# Side-chain edits in a minibinder against a Paenibacillus thioesterase

Target, a thioesterase from Paenibacillus: MIEEGCGMMQPVKLFCLPYAGGSSAIYARWKKYIDSSKIELLPVELAGRGARMELPLLDCMDEVVEDVYHTIKDKIGSGPFAFFGYSMGCLVSLELAHQVVQRTGRMPLYMCMAARKAPHLPGRKSPLHTLLPEQFEKEIIKLGGTSPEFFQDAELVRLFVPMLRADLKALETYQFQPKSTRLTCDFSVLGGIQDDITLEELSGWGQYTEGTCTTYQYEGGHFFLNDYSEAIVRHLQQTIEDALRGQKLLHHAALE

Starting binder: MFLFFISLKREDGRILSVAPDLDDPDKLIIVSEKDGEEDVYVIDKDSPEAEEILREIKEYYLS

This is the structural model for those sequences.
Amino acid sequence: MIEEGCGMMQPVKLFCLPYAGGSSAIYARWKKYIDSSKIELLPVELAGRGARMELPLLDCMDEVVEDVYHTIKDKIGSGPFAFFGYSMGCLVSLELAHQVVQRTGRMPLYMCMAARKAPHLPGRKSPLHTLLPEQFEKEIIKLGGTSPEFFQDAELVRLFVPMLRADLKALETYQFQPKSTRLTCDFSVLGGIQDDITLEELSGWGQYTEGTCTTYQYEGGHFFLNDYSEAIVRHLQQTIEDALRGQKLLHHAALE
Amino acid sequence: MFLFFISLKREDGRILSVAPDLDDPDKLIIVSEKDGEEDVYVIDKDSPEAEEILREIKEYYLS
Repeated sequence: MIEEGCGMMQPVKLFCLPYAGGSSAIYARWKKYIDSSKIELLPVELAGRGARMELPLLDCMDEVVEDVYHTIKDKIGSGPFAFFGYSMGCLVSLELAHQVVQRTGRMPLYMCMAARKAPHLPGRKSPLHTLLPEQFEKEIIKLGGTSPEFFQDAELVRLFVPMLRADLKALETYQFQPKSTRLTCDFSVLGGIQDDITLEELSGWGQYTEGTCTTYQYEGGHFFLNDYSEAIVRHLQQTIEDALRGQKLLHHAALE
Repeated sequence: MFLFFISLKREDGRILSVAPDLDDPDKLIIVSEKDGEEDVYVIDKDSPEAEEILREIKEYYLS
């Protein structure tokens, strides 16, 4: 009995990586938009936050990626999997995908990068992670409209500031190193029209796959994800479904 | 709209993650997770439950 065309396919495992200072909890509300028969939502938690809050914070991208690889390696299984990354999470997901390929030979079905220009493009001139505490707190407030009254509680600020500073250090000291193999899956790249990333800079992600790379824009700034979660989840589900269909067509053609 | 979560772990292993609701300044978003099961709900920031959770967070981190 051939099961390829029946609907017995496992849901695609979608690993979601957060932005700097974020927790996997930022994806919690995505669950209400997910069709669980098609996608298994797997938000990835970095060390030092959420369920992993008792571990030390990591401030080097190589250590972040190695740590995250060990949290997901046994969840990948034998079925299809994909990555979604937002801002810093784009770089983590790219490095993570390469680690999975290098260590297991398994290619992700699909990747989606949101709110980050491609790794080869120049980053910030002045890193944020080195700022003195007062200036750093001012920059955090600028980053995304975190309510000022939330920062009036010094104990909460003290807990959040070190986490964000560690993540920014990992992000700001990251340098992409050439890999021996290329990814072959399709990419979606999402950007906010009012963000400071141009369409050309978003399209630079195409250099990191042999597959297609398609850019999509949404109204809003850097954190457009919060306003478009349902639309983004629908896009991911449709694109993943199309990618699975494409694999079936190639597989059937090869059997001829 | 930076969505800022702070977490605590209860003695029974439950993880609570708390953030302000950016769409409603009178609400908090709670993400509760235990044994791989996750629940997401919204409470009034002035409710007794919210006061207890915020107190637990501060006590958890004042070690």

All structures and binding effects described here were predicted by computation, and none was measured.

## The binder's strands and N-terminal loop

Trial 1 changed V to I at position 40, in the binder's fourth strand, where valine lay against target A28. Predicted affinity was maintained relative to the starting design, which remained the incumbent. Isoleucine also met A28, so its extra carbon apparently added little, although binder D23 gained a salt bridge to target R29.

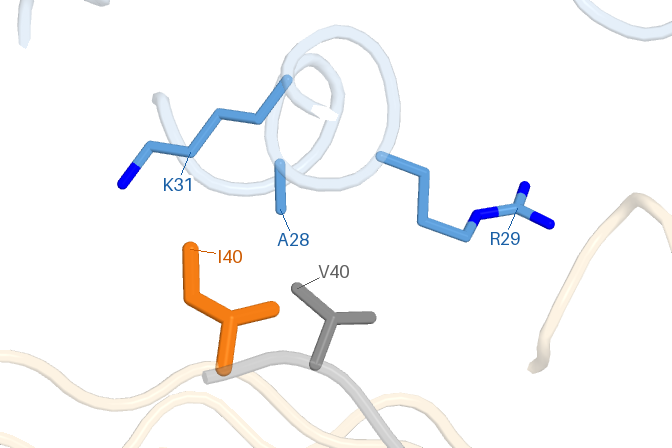
V to I at position 40, with the old side chain in gray, the new one in orange, and target A28, R29 and K31 in blue. These views use one predicted model apiece and draw its polar contacts as dashes; the discussion ignores those that don't recur across predictions.

Trial 2 changed F to H at position 5, in the N-terminal loop, where phenylalanine contacted target A25 and I26. Judged against the incumbent, the edit conferred no clear change in predicted binding and was not kept. Histidine instead met target G22, S23, R49 and M163 and hydrogen-bonded to the G21 backbone. New polar contacts, including those of binder S7, K9 and D21, may have offset the lost hydrophobic packing.

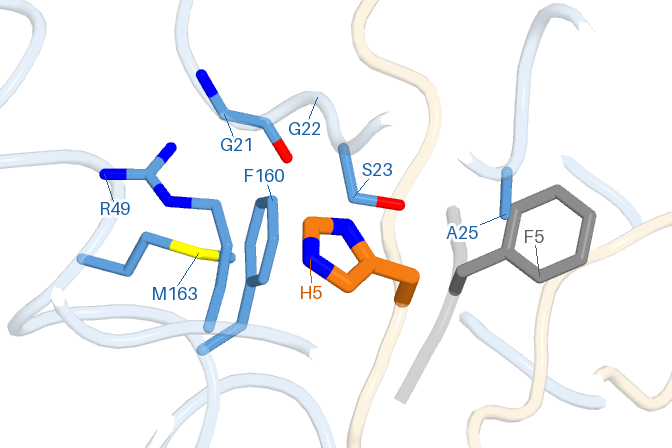
F to H at position 5, with target G21, G22, S23, A25, R49 and M163.

Trial 3 changed S to I at position 7, in the first strand, where serine touched target G50 and M53. The variant was predicted to be an impaired binder and was dropped. Isoleucine could not be placed reliably, leaving no contacts to explain the result.

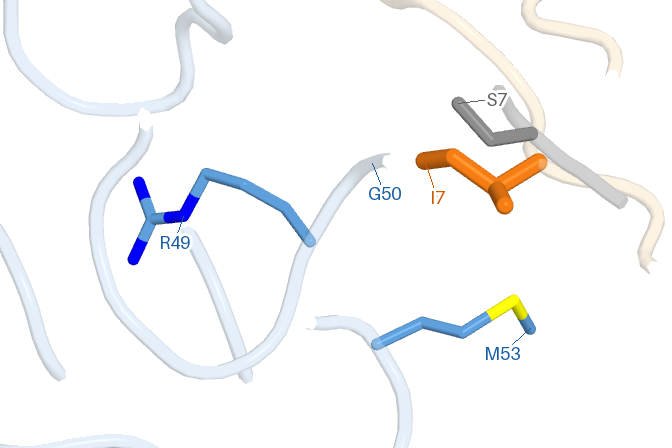
S to I at position 7, with target R49, G50 and M53.

Trial 4 changed F to M at position 2, a loop site resting against target Y19 and F223. Predicted affinity increased greatly, and the variant became the incumbent. Methionine kept both contacts, reached target L143 and formed backbone-to-backbone hydrogen bonds with L143 and G145. Its flexible side chain probably let the main chain settle where the rigid ring had not. Elsewhere, binder I6 shifted from target L156 to F151, and binder K9 paired with target E54.

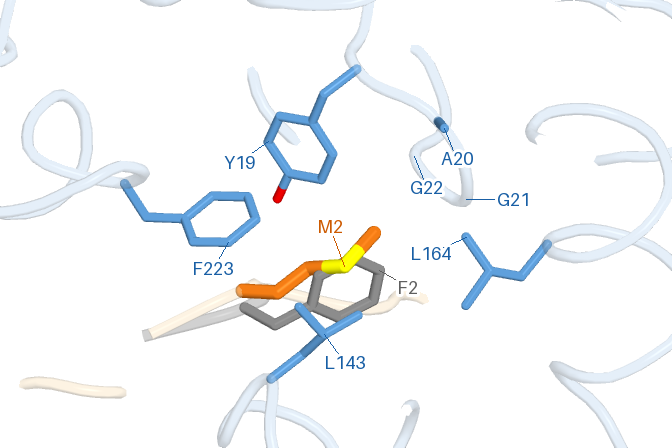
F to M at position 2, with target Y19, L143 and F223.

Trial 5 changed S to M at position 7, where serine now only grazed target G50 and M53. The edit conferred diminished binding in the prediction and was discarded. Methionine contacted target S23, R49 and G50. Since isoleucine had also fared poorly, this site seemed to suit a small polar residue better than a larger hydrophobic one.

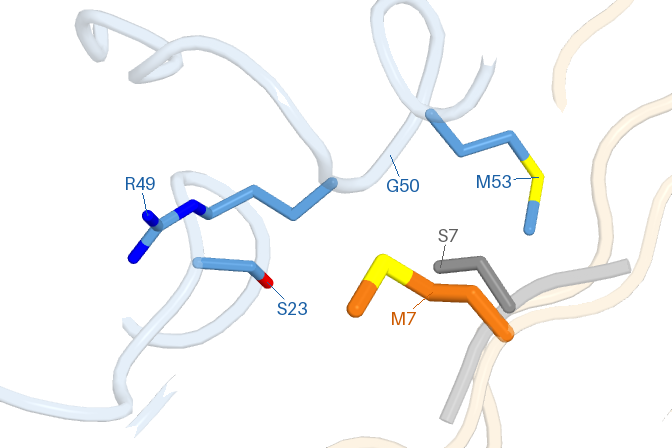
S to M at position 7, with target S23, R49, G50 and M53.

Trial 6 repeated F to H at position 5, now alongside binder M2, with phenylalanine still against target A25 and I26. The prediction was a severely impaired binder, and the incumbent stood. Histidine again moved to target G22, S23, R49 and M163, but without the G21 hydrogen bond, and binder M1 lost its contacts with target G144, G145 and N226. The edit's cost thus appeared to depend on how the rest of the loop was seated.

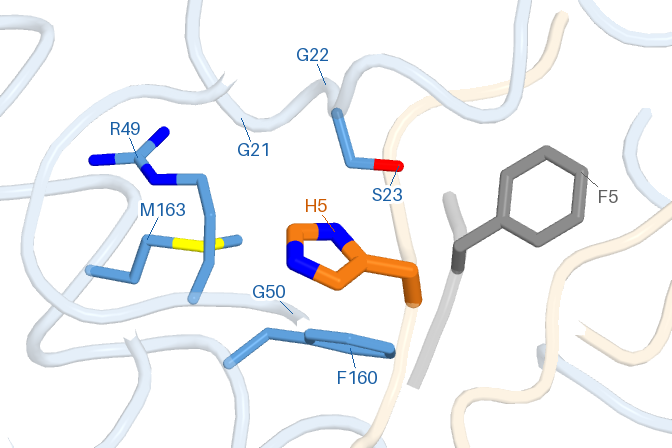
F to H at position 5, with target G21, G22, S23, R49 and M163.

## The binder's helix and contact loops

Trial 7 combined M to Q at position 1 with K to V at position 58. Binder M1 had touched target G144 and G145 and made a backbone hydrogen bond to N226, while binder K58, in the helix, had formed a salt bridge with target D153 and touched L156. Predicted affinity was maintained, and neither edit was kept. Glutamine preserved the G145 contact and the hydrogen bond, whereas valine made no lasting contact. The salt bridge may have been dispensable, unless the edits offset each other.

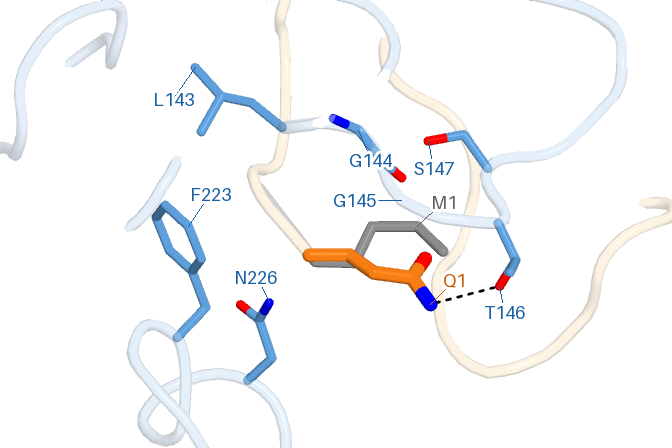
M to Q at position 1, with target G144, G145 and N226.

Trial 8 changed L to Y at position 22, a loop residue lying against target N226. The edit conferred no appreciable change in modelled binding and was set aside. Tyrosine met the same residue, and its ring and hydroxyl apparently found nothing further to engage.

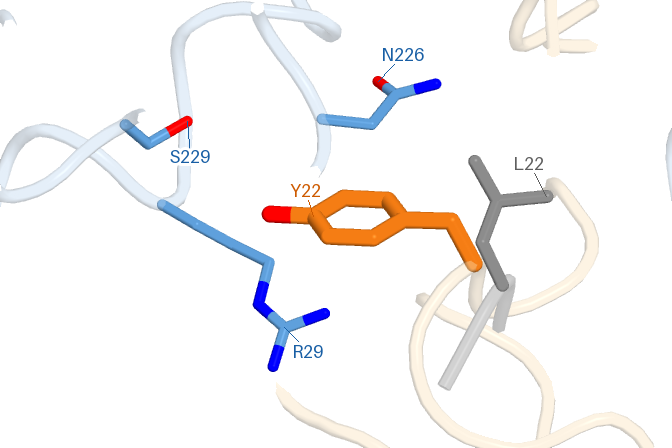
L to Y at position 22, with target R29, N226 and S229.

Trial 9 changed L to P at position 3, whose backbone hydrogen-bonded to target Y19. The variant was computed to be a much poorer binder than the incumbent and was rejected. Proline kept that bond and lay against Y19, but binder M2, F5 and V31 lost contact with target L143, A25 and A28, respectively. Its ring restricts the backbone and probably distorted the loop.

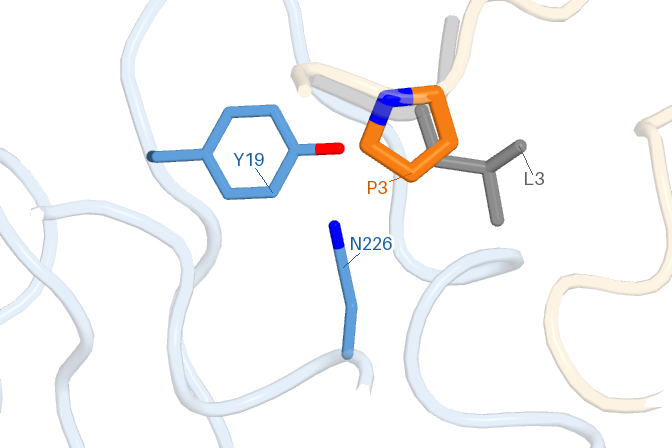
L to P at position 3, with target Y19 and N226.

Trial 10 changed L to E at position 54, in the helix, where leucine lightly brushed target F151 and L156. Predicted affinity decreased, so leucine stayed. Glutamate found no stable partner on the target, and its charge was probably ill suited to this hydrophobic neighborhood.

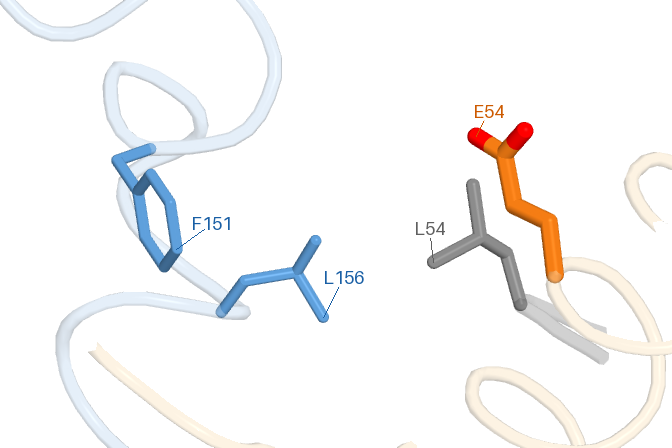
L to E at position 54, with target F151 and L156.

Trial 11 changed L to T at position 22, again replacing the leucine beside target N226. Judged against the incumbent, the edit conferred improved predicted binding and was carried forward. Threonine still touched N226, and binder I6 lost contact with target F151, so the contacts did not explain the gain. A small polar residue may have suited this loop better than leucine or tyrosine.

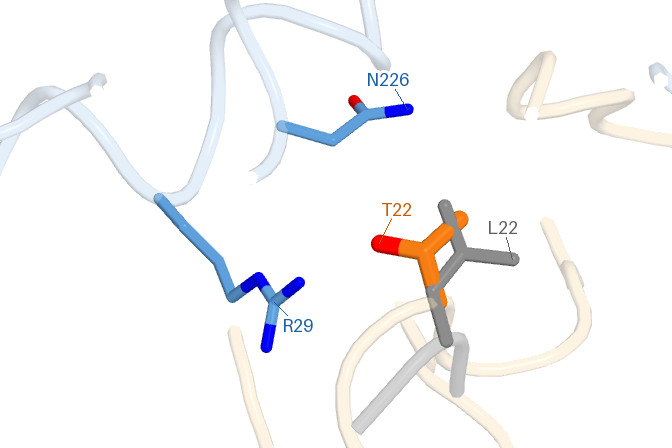
L to T at position 22, with target R29 and N226.

## The binder's phenylalanine pair

Trial 12 changed F to Y at position 4, where the ring sat among target I140, F151 and F160. The prediction was an impaired binder, and the edit was not adopted. Tyrosine hydrogen-bonded to the I140 backbone and touched I140, G144 and F160, but no longer F151. The new bond probably did not repay the cost of placing a hydroxyl in hydrophobic surroundings.

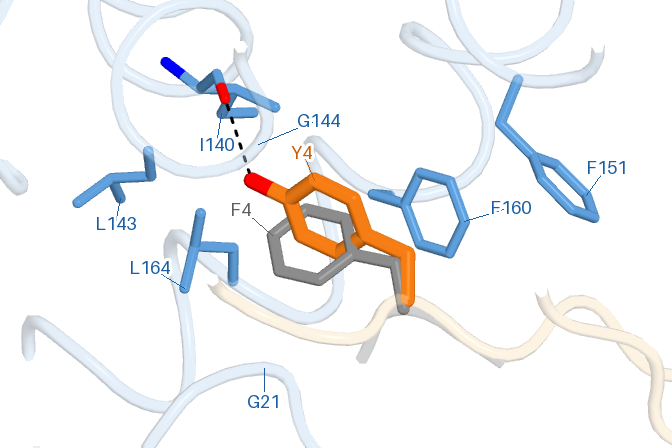
F to Y at position 4, with target I140, G144, F151 and F160.

Trial 13 changed F to L at position 5, replacing the ring that contacted target A25 and I26. Predicted affinity decreased, and phenylalanine was retained. Leucine met target S23 and A25 but missed I26, while binder V31 lost target A25 and A28, and binder V40 lost target R29. Like histidine, leucine seemed unable to fill the space that phenylalanine occupied.

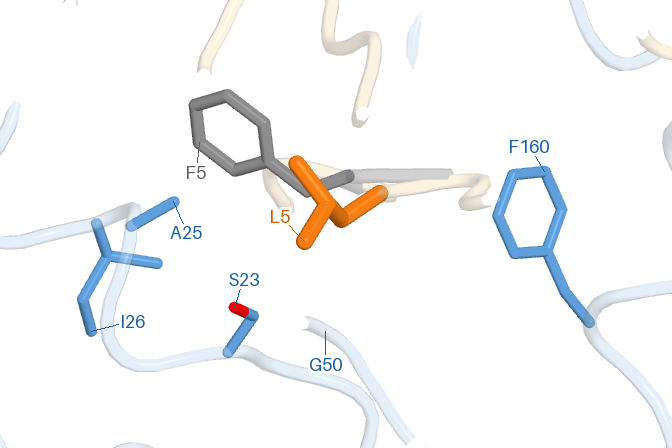
F to L at position 5, with target S23, A25 and I26.

## Sites facing target R29, D153, Y19 and A25

Trial 14 combined D to I at position 21 with K to R at position 58. Binder D21, in a loop, had formed a salt bridge with target R29, and binder K58 had paired with target D153 and touched L156. Together the edits conferred diminished predicted binding, and both were dropped. Isoleucine only skimmed R29, while arginine kept the D153 bridge but lost L156. Losing the charge pair with R29 was a plausible cause, although neither edit was tested alone.

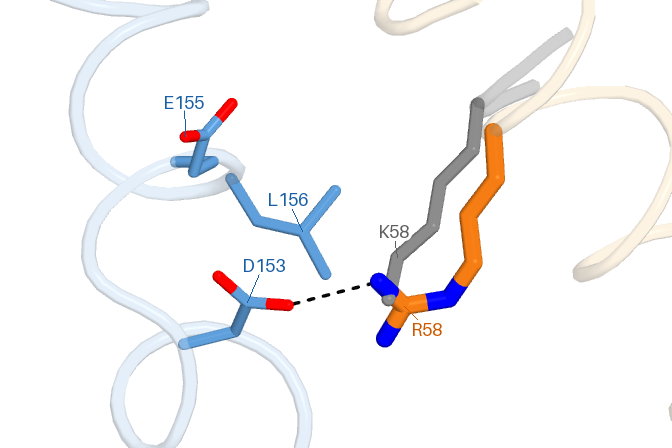
K to R at position 58, with target D153, E155 and L156.

Trial 15 combined L to Q at position 3 with S to N at position 17. The backbone of binder L3 had bonded to target Y19, and binder S17, in the second strand, had made marginal contact with target A25. The variant was predicted to be an improved binder and became the incumbent. Glutamine kept the backbone bond, and asparagine grazed target A25 and G50. Binder S7 exchanged its packing against G50 for a hydrogen bond to that residue's backbone, which may have helped, but neither edit could be credited separately.

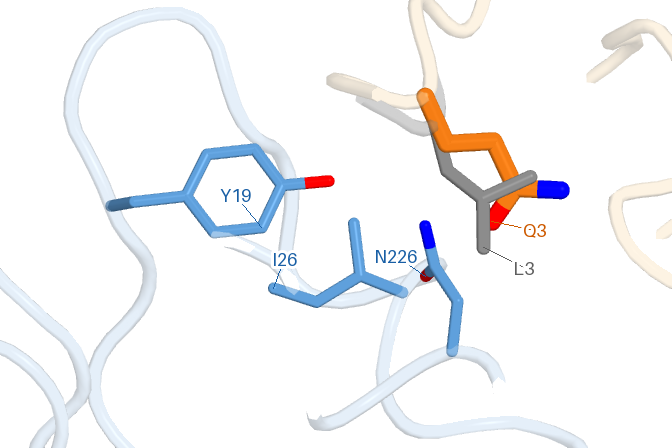
L to Q at position 3, with target Y19, I26 and N226.

## The interface as a whole

The best design came from trial 15 and was predicted, with a confidently modelled interface, to bind far better than the start. It carried F to M at position 2, L to Q at position 3, S to N at position 17 and L to T at position 22.

Final binder: MMQFFISLKREDGRILNVAPDTDDPDKLIIVSEKDGEEDVYVIDKDSPEAEEILREIKEYYLS

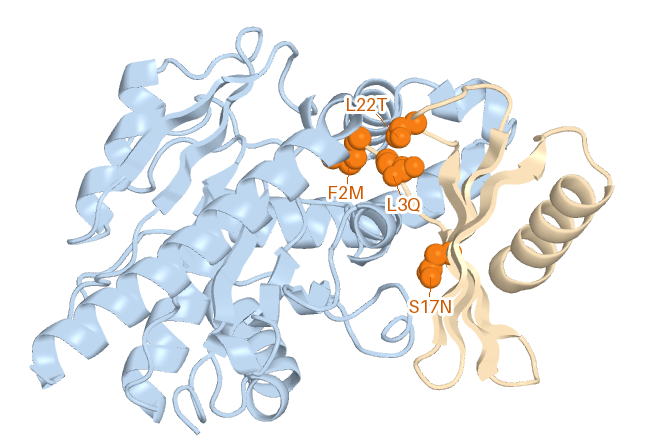
The final complex, with the target in pale blue, the binder in pale orange and side chains that differ from the start as orange spheres.

The predictions favored an interface carried by the binder's N-terminal loop. Position 2 suited a flexible hydrophobic methionine against target Y19, L143 and F223, with its backbone bonded to L143. Phenylalanine was preferred at position 4, against target I140 and F160, and at position 5, against target A25 and I26. Position 3 bonded to target Y19 through its backbone and accepted glutamine, tested only with asparagine at position 17. Beyond this loop, the predictions favored small polar residues at positions 7 and 22, leucine at position 54 and, less certainly, aspartate at position 21 opposite target R29.

They disfavored proline at position 3, a ring hydroxyl at position 4, larger hydrophobic residues at position 7 and glutamate at position 54. At position 5 they disfavored both leucine and, once binder M2 was present, histidine.